# Design review: a minibinder against riboflavin kinase

The target is riboflavin kinase from unclassified Candidatus Altiarchaeales, possibly a single domain of the protein.

Target sequence: MGVKIKGVVIPGFNRGAGYVRAYRDKFKDKLGFEPFEGTLNIKLEEGDMEKVKQKISVNIGGFERDGREFGGVGCVPVRVEGIDCCAILPEKSRHKDVVEIIHPFNLSEKLGLRNGDMVEINL

Starting binder: NKFAGMSESEIVKEALTEIMSPVEEALEEIMEALGLDELNEEEEELMEKLEAKLFKIYAKRYFKENPELSEEVRKKAIKLYYKLMGSEENQ

Folding the sequences together gives this model.
């Protein structure tokens, strides 16, 4: 039985699609799938981010592309509403207690999730 | 009526989600046009301010286009936005 945490779906603030696009080949190589260009963003309760960080099992190192530097990313296999997906934790992220989740399809659309919905994340 | 069978709480969440969809699309288009895939701190602050302005515009348009939604739903959707985004600024 894995660790279960809860969070609230929030709007994608500023770069889920562009971010996923920039790392697409790295995610394919390291995770074995091509993610939908967008993230499901979940605001966690205080303290739960440390539980997610403890489960990082794949690391993508920082790299340079077209004169730009891209930070590293920690990846955590998770399950959301019965679906296996990946939580990503950018090393350069400024967002406290927000986890971003990627999957081959648009999770919020397929699961009918709305901003403000509570979800359970199984680590 | 697309809100048929929904509780007020569900309607509020649906409205916020529908308001934010074009806001997020607009921000993504702006970032793509400017070549900004990963933002520095100054750029993030600017984009947060722009998001808040776009939210106000698209929320006003949304409730004008959905006049069957009550003033209470409108107020709760706006309150939910600020709760989720962690801001109390009325900008």
């Amino acid at each position: 039985m894995g660790v279960k945490i809860k969070g609230v779906v929030i709007p994608g603030f500023n770069r889920g699609a562009g971010y996923v696009r920039a790392y697409r080949d790295k995610f394919k190589d390291k995770l074995g799938f091509e993610p939908f260009e967008g993230t499901l963003n979940i605001k966690l309760e205080e303290g739960d981010m440390e539980k997610v960080k403890q489960k990082i099992s794949v690391n993508i190192g920082g790299f340079e592309r077209d004169g730009r530097e891209f930070g590293g990313v920690g990846c955590v296999p998770v399950r959301v509403e019965g679906i296996d997906c990946c939580a990503i934790l950018p090393e350069k992220s400024r967002h406290k207690d927000v986890v971003e989740i990627i999957h081959p399809f648009n999770l919020s659309e397929k699961l009918g999730l709305r901003n403000g919905d509570m979800v359970e994340i199984n680590l | 009526n697309k809100f048929a069978g929904m509780s007020e709480s569900e309607i509020v969440k649906e409205a916020l989600t529908e308001i934010m969809s074009p806001v997020e699309e607009a921000l993504e288009e702006i970032m793509e046009a400017l070549g900004l895939d990963e933002l520095n701190e100054e750029e993030e602050e600017l984009m947060e301010k722009l998001e808040a302005k776009l939210f106000k515009i698209y929320a006003k348009r949304y409730f004008k286009e959905n006049p069957e939604l009550s003033e209470e739903v409108r107020k709760k959707a706006i309150k939910l936005y600020y709760k989720l985004m962690g801001s109390e600024e009325n900008q």

All structures and binding effects here are computed estimates, and none has been tested by experiment.

## 1. K13E and E24V

With K13E and E24V, predicted binding is sharply reduced against the starting design, which remains the current lead. Both swaps lie in helix 1. Reversing the charge at position 13 removes a salt bridge to target D117. Valine meets target F13 but cannot replace glutamate's hydrogen bond to the target G12 backbone, and the binder docks differently.

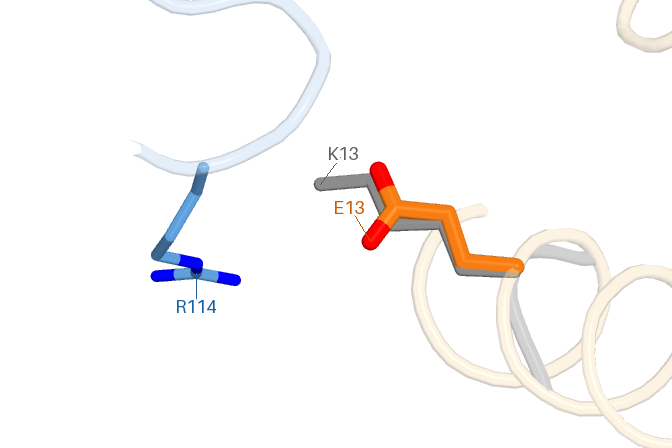
K13E near target R114, with the old binder laid onto the new pose (old side chain gray, new orange, target residues blue). In every panel, a dashed line is a polar contact in that particular model; the description keeps to bonds found in a majority of the models.

## 2. K13L and L84F

The calculation strongly disfavors K13L with L84F. Leucine 13 rests against target N115 and loses the bridge to D117. In helix 3, L84 spans target I10, P11, N115 and G116, whereas phenylalanine keeps only I10 and P11. The binder shifts, breaking the hydrogen bond from its T17 to the target N115 backbone.

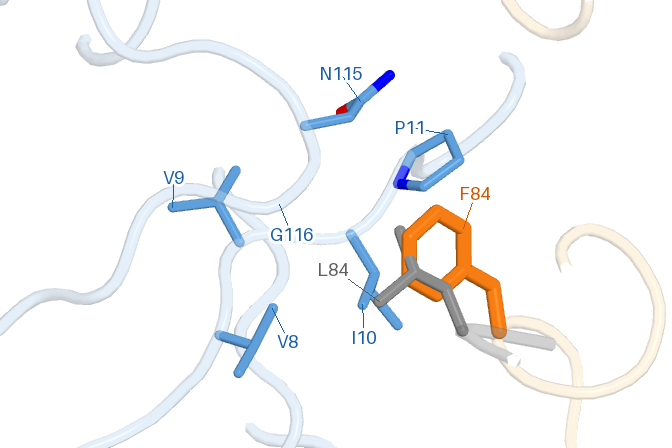
L84F with target I10, P11, N115 and G116.

## 3. D37E and L84F

D37E with L84F comes out far behind in the prediction. Binder loop residue 37 trades glancing contact with target R68 and F70 for contact with A22. F84 reaches target V8 but again leaves N115 and G116, suggesting that the ring fits this site less well than leucine.

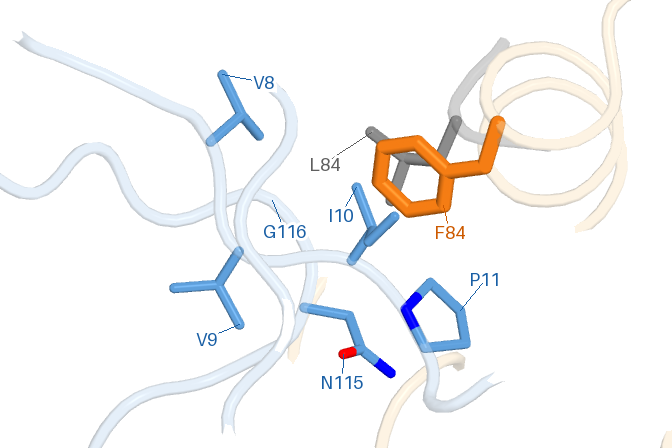
L84F beside target V8, I10, P11, N115 and G116.

## 4. L16D and L84F

Pairing L16D with L84F is predicted to impair binding severely. In helix 1, D16 hydrogen-bonds to target N115 where leucine made a packing contact. F84 once more loses target N115 and G116, and the shifted binder gives up its T17 bond to the target backbone and its M20 contact with target P11.

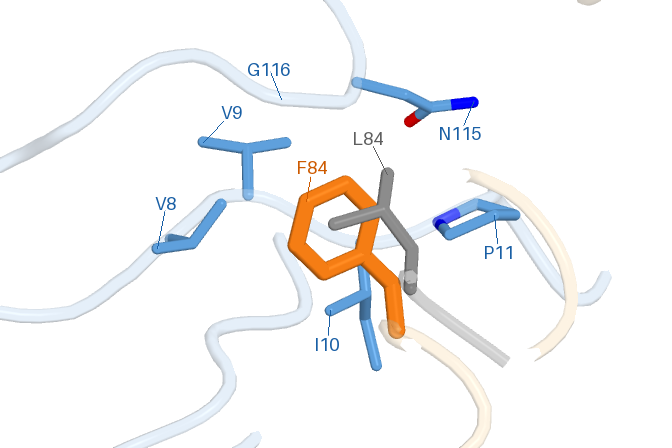
L84F near target V8 through P11, N115 and G116.

## 5. E14D and E24L

Predicted binding is reduced by E14D and E24L. The shorter D14 retains the salt bridge to target R114 but not the packing. L24 lies against target P11 and G12, with no side-chain group able to hydrogen-bond to their backbone. Binder E44 also loses its bridge to target R94.

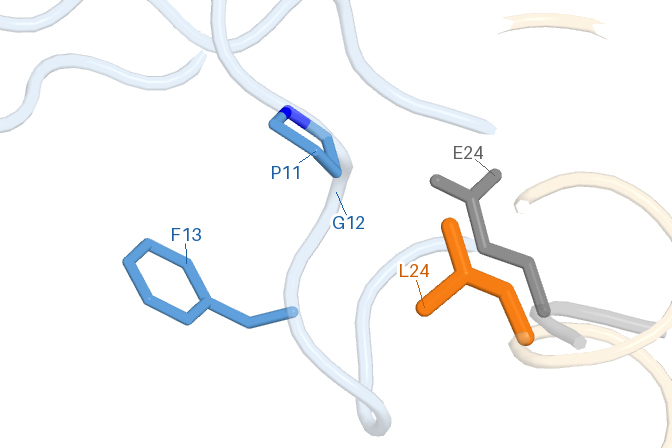
E24L with target P11, G12 and F13.

## 6. E14D, L16F and M31K

The combination of E14D, L16F and M31K is heavily disfavored by the calculation. In the current lead, these helix 1 positions meet target R114, N115 and N14, respectively. The variant cannot be placed reliably, so contacts cannot identify the costly swap.

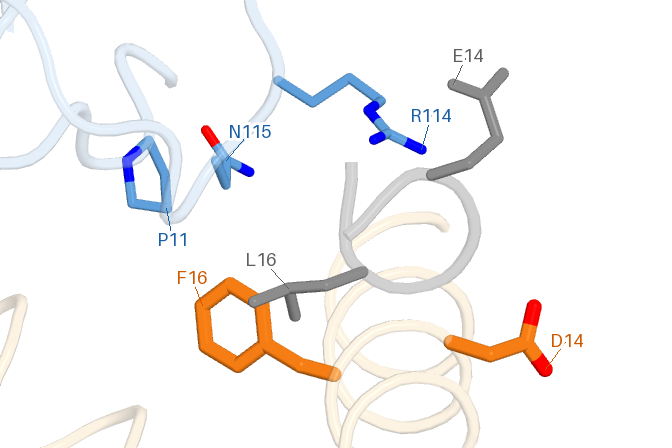
L16F and E14D with target P11, R114 and N115.

## 7. E10G and L16M

E10G with L16M comes out behind in the prediction. Position 10 still only grazes target R114, while M16 keeps target N115 and adds P11. Binder L84 loses target P11, and binder E28 loses its bridge to target R21. Methionine may crowd L84, or glycine may loosen the helix.

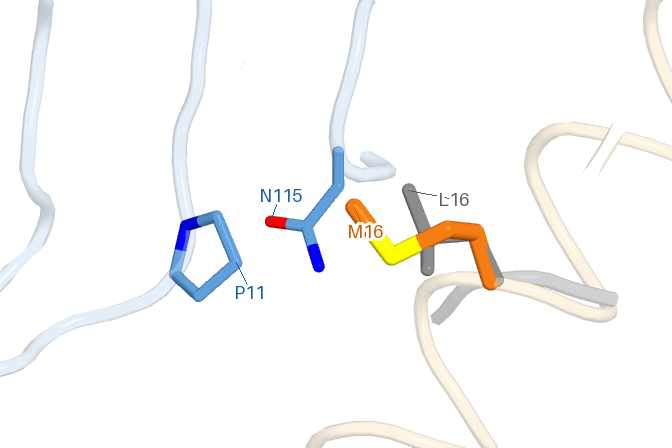
L16M beside target P11 and N115.

## 8. L16K, E48R and L84F

Together, L16K, E48R and L84F greatly reduce predicted binding. They replace two leucines that contact target N115, plus a helix 2 glutamate with no stable partner. No dependable docking emerges, leaving the cause unresolved.

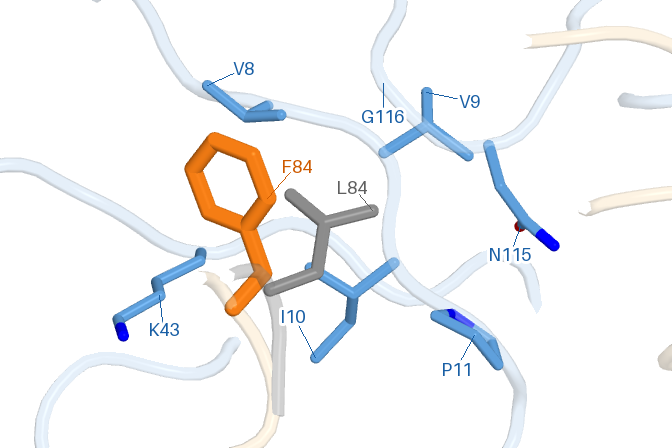
L84F laid onto the earlier design's pose, with target I10, P11, K43, N115 and G116.

## 9. G35Q and E51Y

The prediction puts G35Q with E51Y far behind. Loop position 35 loses its faint contact with target R68, and in helix 2, Y51 only skims target F13, as glutamate did. Binder E48 gains a hydrogen bond to target H95, while E28 loses its bridge to target R21. These modest changes do not readily explain so large a drop.

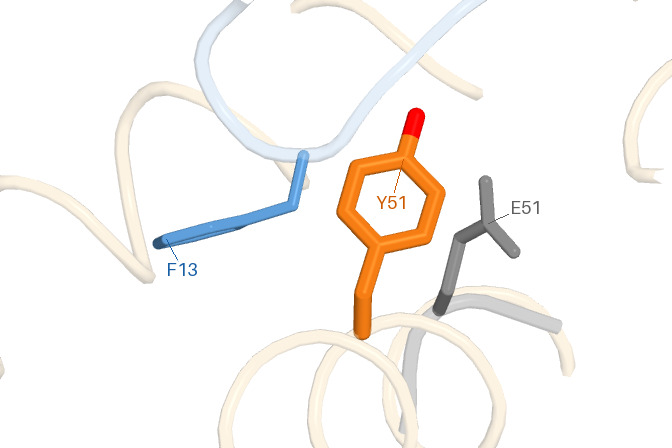
E51Y beside target F13.

## 10. L16Y and L84I

L16Y and L84I are predicted to impair binding greatly. Both original leucines contact target N115, and the variant's placement is too uncertain to assign new contacts. This patch may be sensitive to side-chain shape, though neither swap is tested alone.

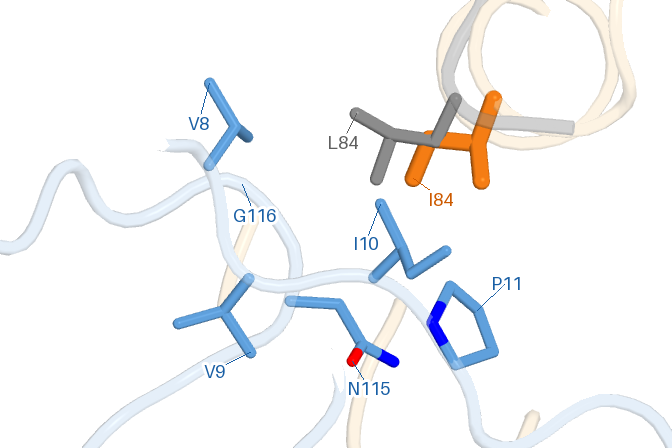
L84I laid onto the earlier design's pose, with target I10, P11, N115 and G116.

## 11. E14Q, E28P and L80F

The calculation strongly disfavors E14Q, E28P and L80F together. Proline gives up E28's contact with target A17, hydrogen bond to the G18 backbone and bridge to R21, and it may distort helix 1. Neither Q14 nor F80 holds a lasting contact, and the shifted binder loses the bridge from K13 to target D117.

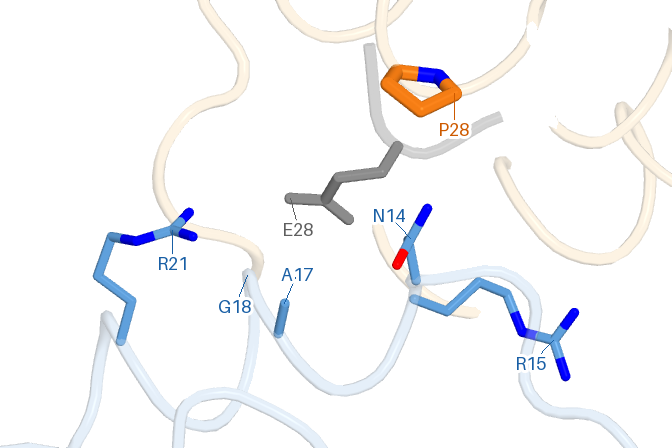
E28P with target N14, A17, G18 and R21.

## 12. E28D and L39P

With E28D and L39P, predicted binding is improved, and this design becomes the current lead. D28 keeps the bridge to target R21 while dropping the A17 and G18 contacts. P39 loses leucine's contact with target N14. The contacts do not explain the gain, although proline might stiffen the binder's loop usefully.

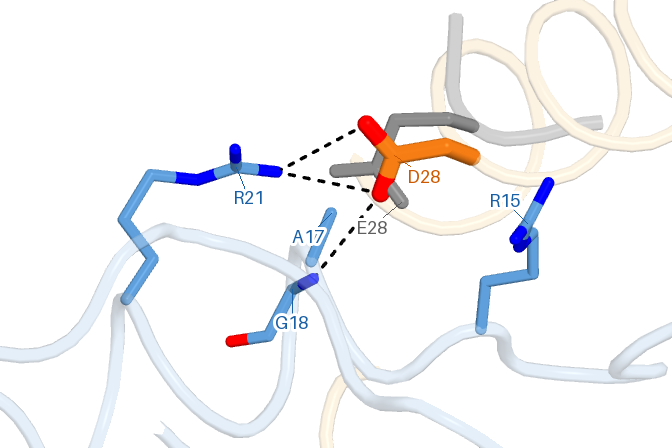
E28D with target R15, A17, G18 and R21.

## 13. D37E and L80Y

Adding D37E and L80Y sharply reduces predicted binding. E37 preserves the current lead's contact with target A22 and bridge to R68, and adds G18. In helix 3, position 80 goes from brushing target N115 to hydrogen-bonding with the G116 backbone. Binder L84 loses target I10, so the tyrosine may disturb neighboring packing.

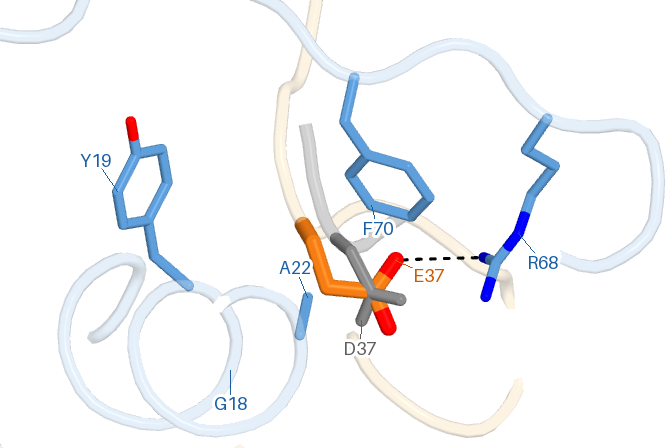
D37E with target G18, A22, R68 and F70.

## 14. D37Y and K75E

D37Y with K75E is favored by the calculation, and both swaps join the current lead. Tyrosine gives up the bridge to target R68 but lies against G18, A22 and F70, a plausible site for an aromatic ring. Binder E24 also gains target P11. Position 75 has no stable contact before or after, though its charge reversal could contribute indirectly.

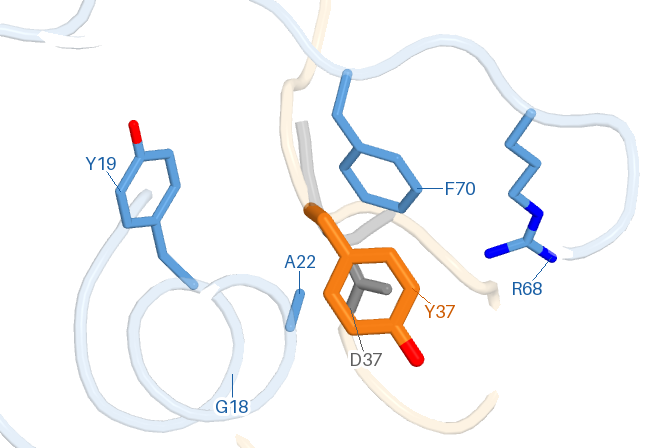
D37Y among target G18, Y19, A22, R68 and F70.

## 15. E24N, M31L and Y37E

E24N, M31L and Y37E come out behind in the prediction, leaving the current lead in place. The shorter N24 loses the hydrogen bond to the target G12 backbone, and L31 loses target N14. E37 restores the bridge to target R68 but surrenders A22 and F70, consistent with packing mattering more than charge there.

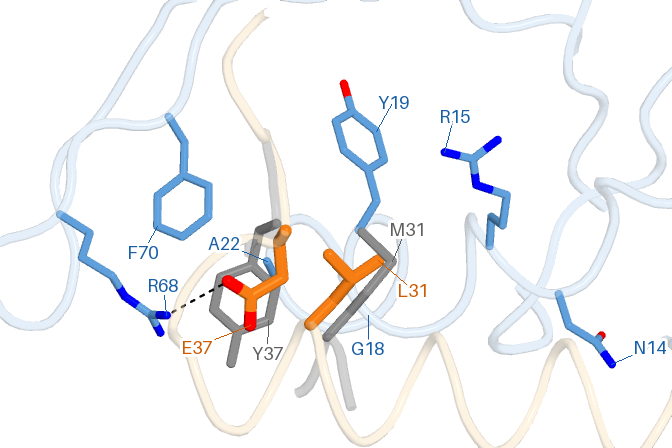
Y37E and M31L with target N14, G18, A22, R68 and F70.

## 16. E10D, E14Q and E51Q

E10D, E14Q and E51Q are predicted to improve binding, and all are kept. The salt bridge to target R114 passes from position 14 to D10, while Q14 rests against that arginine. Q51 exchanges packing against target F13 for a hydrogen bond to its backbone and contact with G12. Binder L27 and M31 gain target F13 as binder M85 loses it. Either rearrangement could underlie the gain.

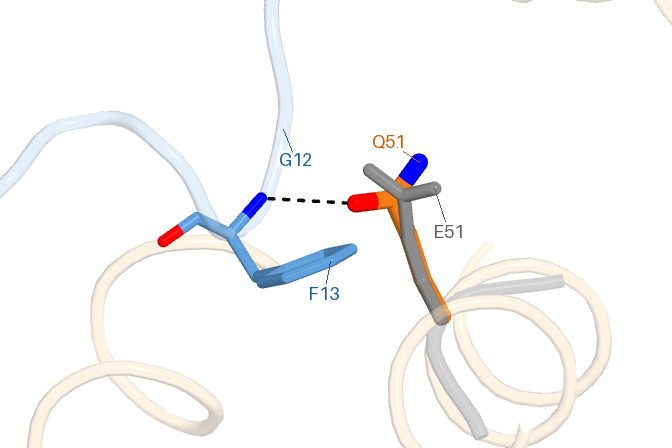
E51Q beside target G12 and F13.

## What the predictions favor

Design 16 is the best overall, far ahead of the start in predicted binding and with a confidently modeled interface. It carries E10D, E14Q, E28D, D37Y, L39P, E51Q and K75E.

Final binder: NKFAGMSESDIVKQALTEIMSPVEEALDEIMEALGLYEPNEEEEELMEKLQAKLFKIYAKRYFKENPELSEEVREKAIKLYYKLMGSEENQ

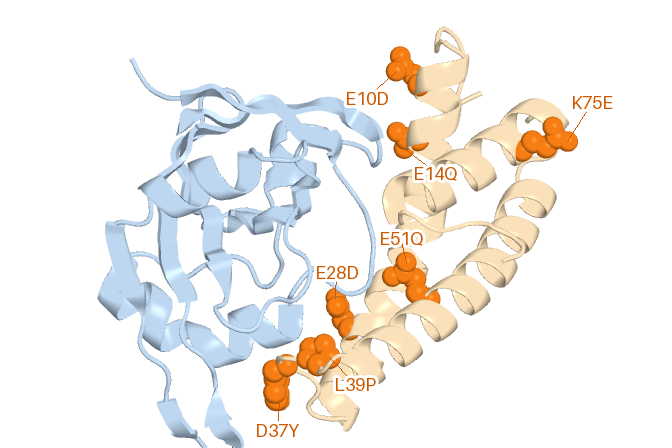
The final complex, with the target pale blue, the binder pale orange and side chains that differ from the start as orange spheres.

Because swaps always come in groups, preferences at single positions are inferences. Around target R114 to D117, the predictions favor an acid at binder position 10 or 14 for R114, lysine at 13 for D117, and threonine at 17 for the N115 backbone. Binder L16, M20, L84 and M85 supply hydrophobic packing around target P11 and N115.

The backbone of target G12 and F13 suits hydrogen-bonding partners, here binder E24 and Q51, while binder L27, M31 and M47 give F13 nonpolar neighbors. In the binder's loop, tyrosine at 37 suits the surface by target G18 and F70. Acids at binder positions 24, 32 and 38 pair with target R15, R21 and K92, respectively.

The calculation disfavors every design that replaces binder K13, L16, E24 or L84, as well as those with glutamate at 37, an aromatic ring at 80, or glycine or proline introduced into helix 1. New contacts appear to be a poor trade when they cost the leucine packing or the hydrogen bonds to the backbone of target G12 and N115.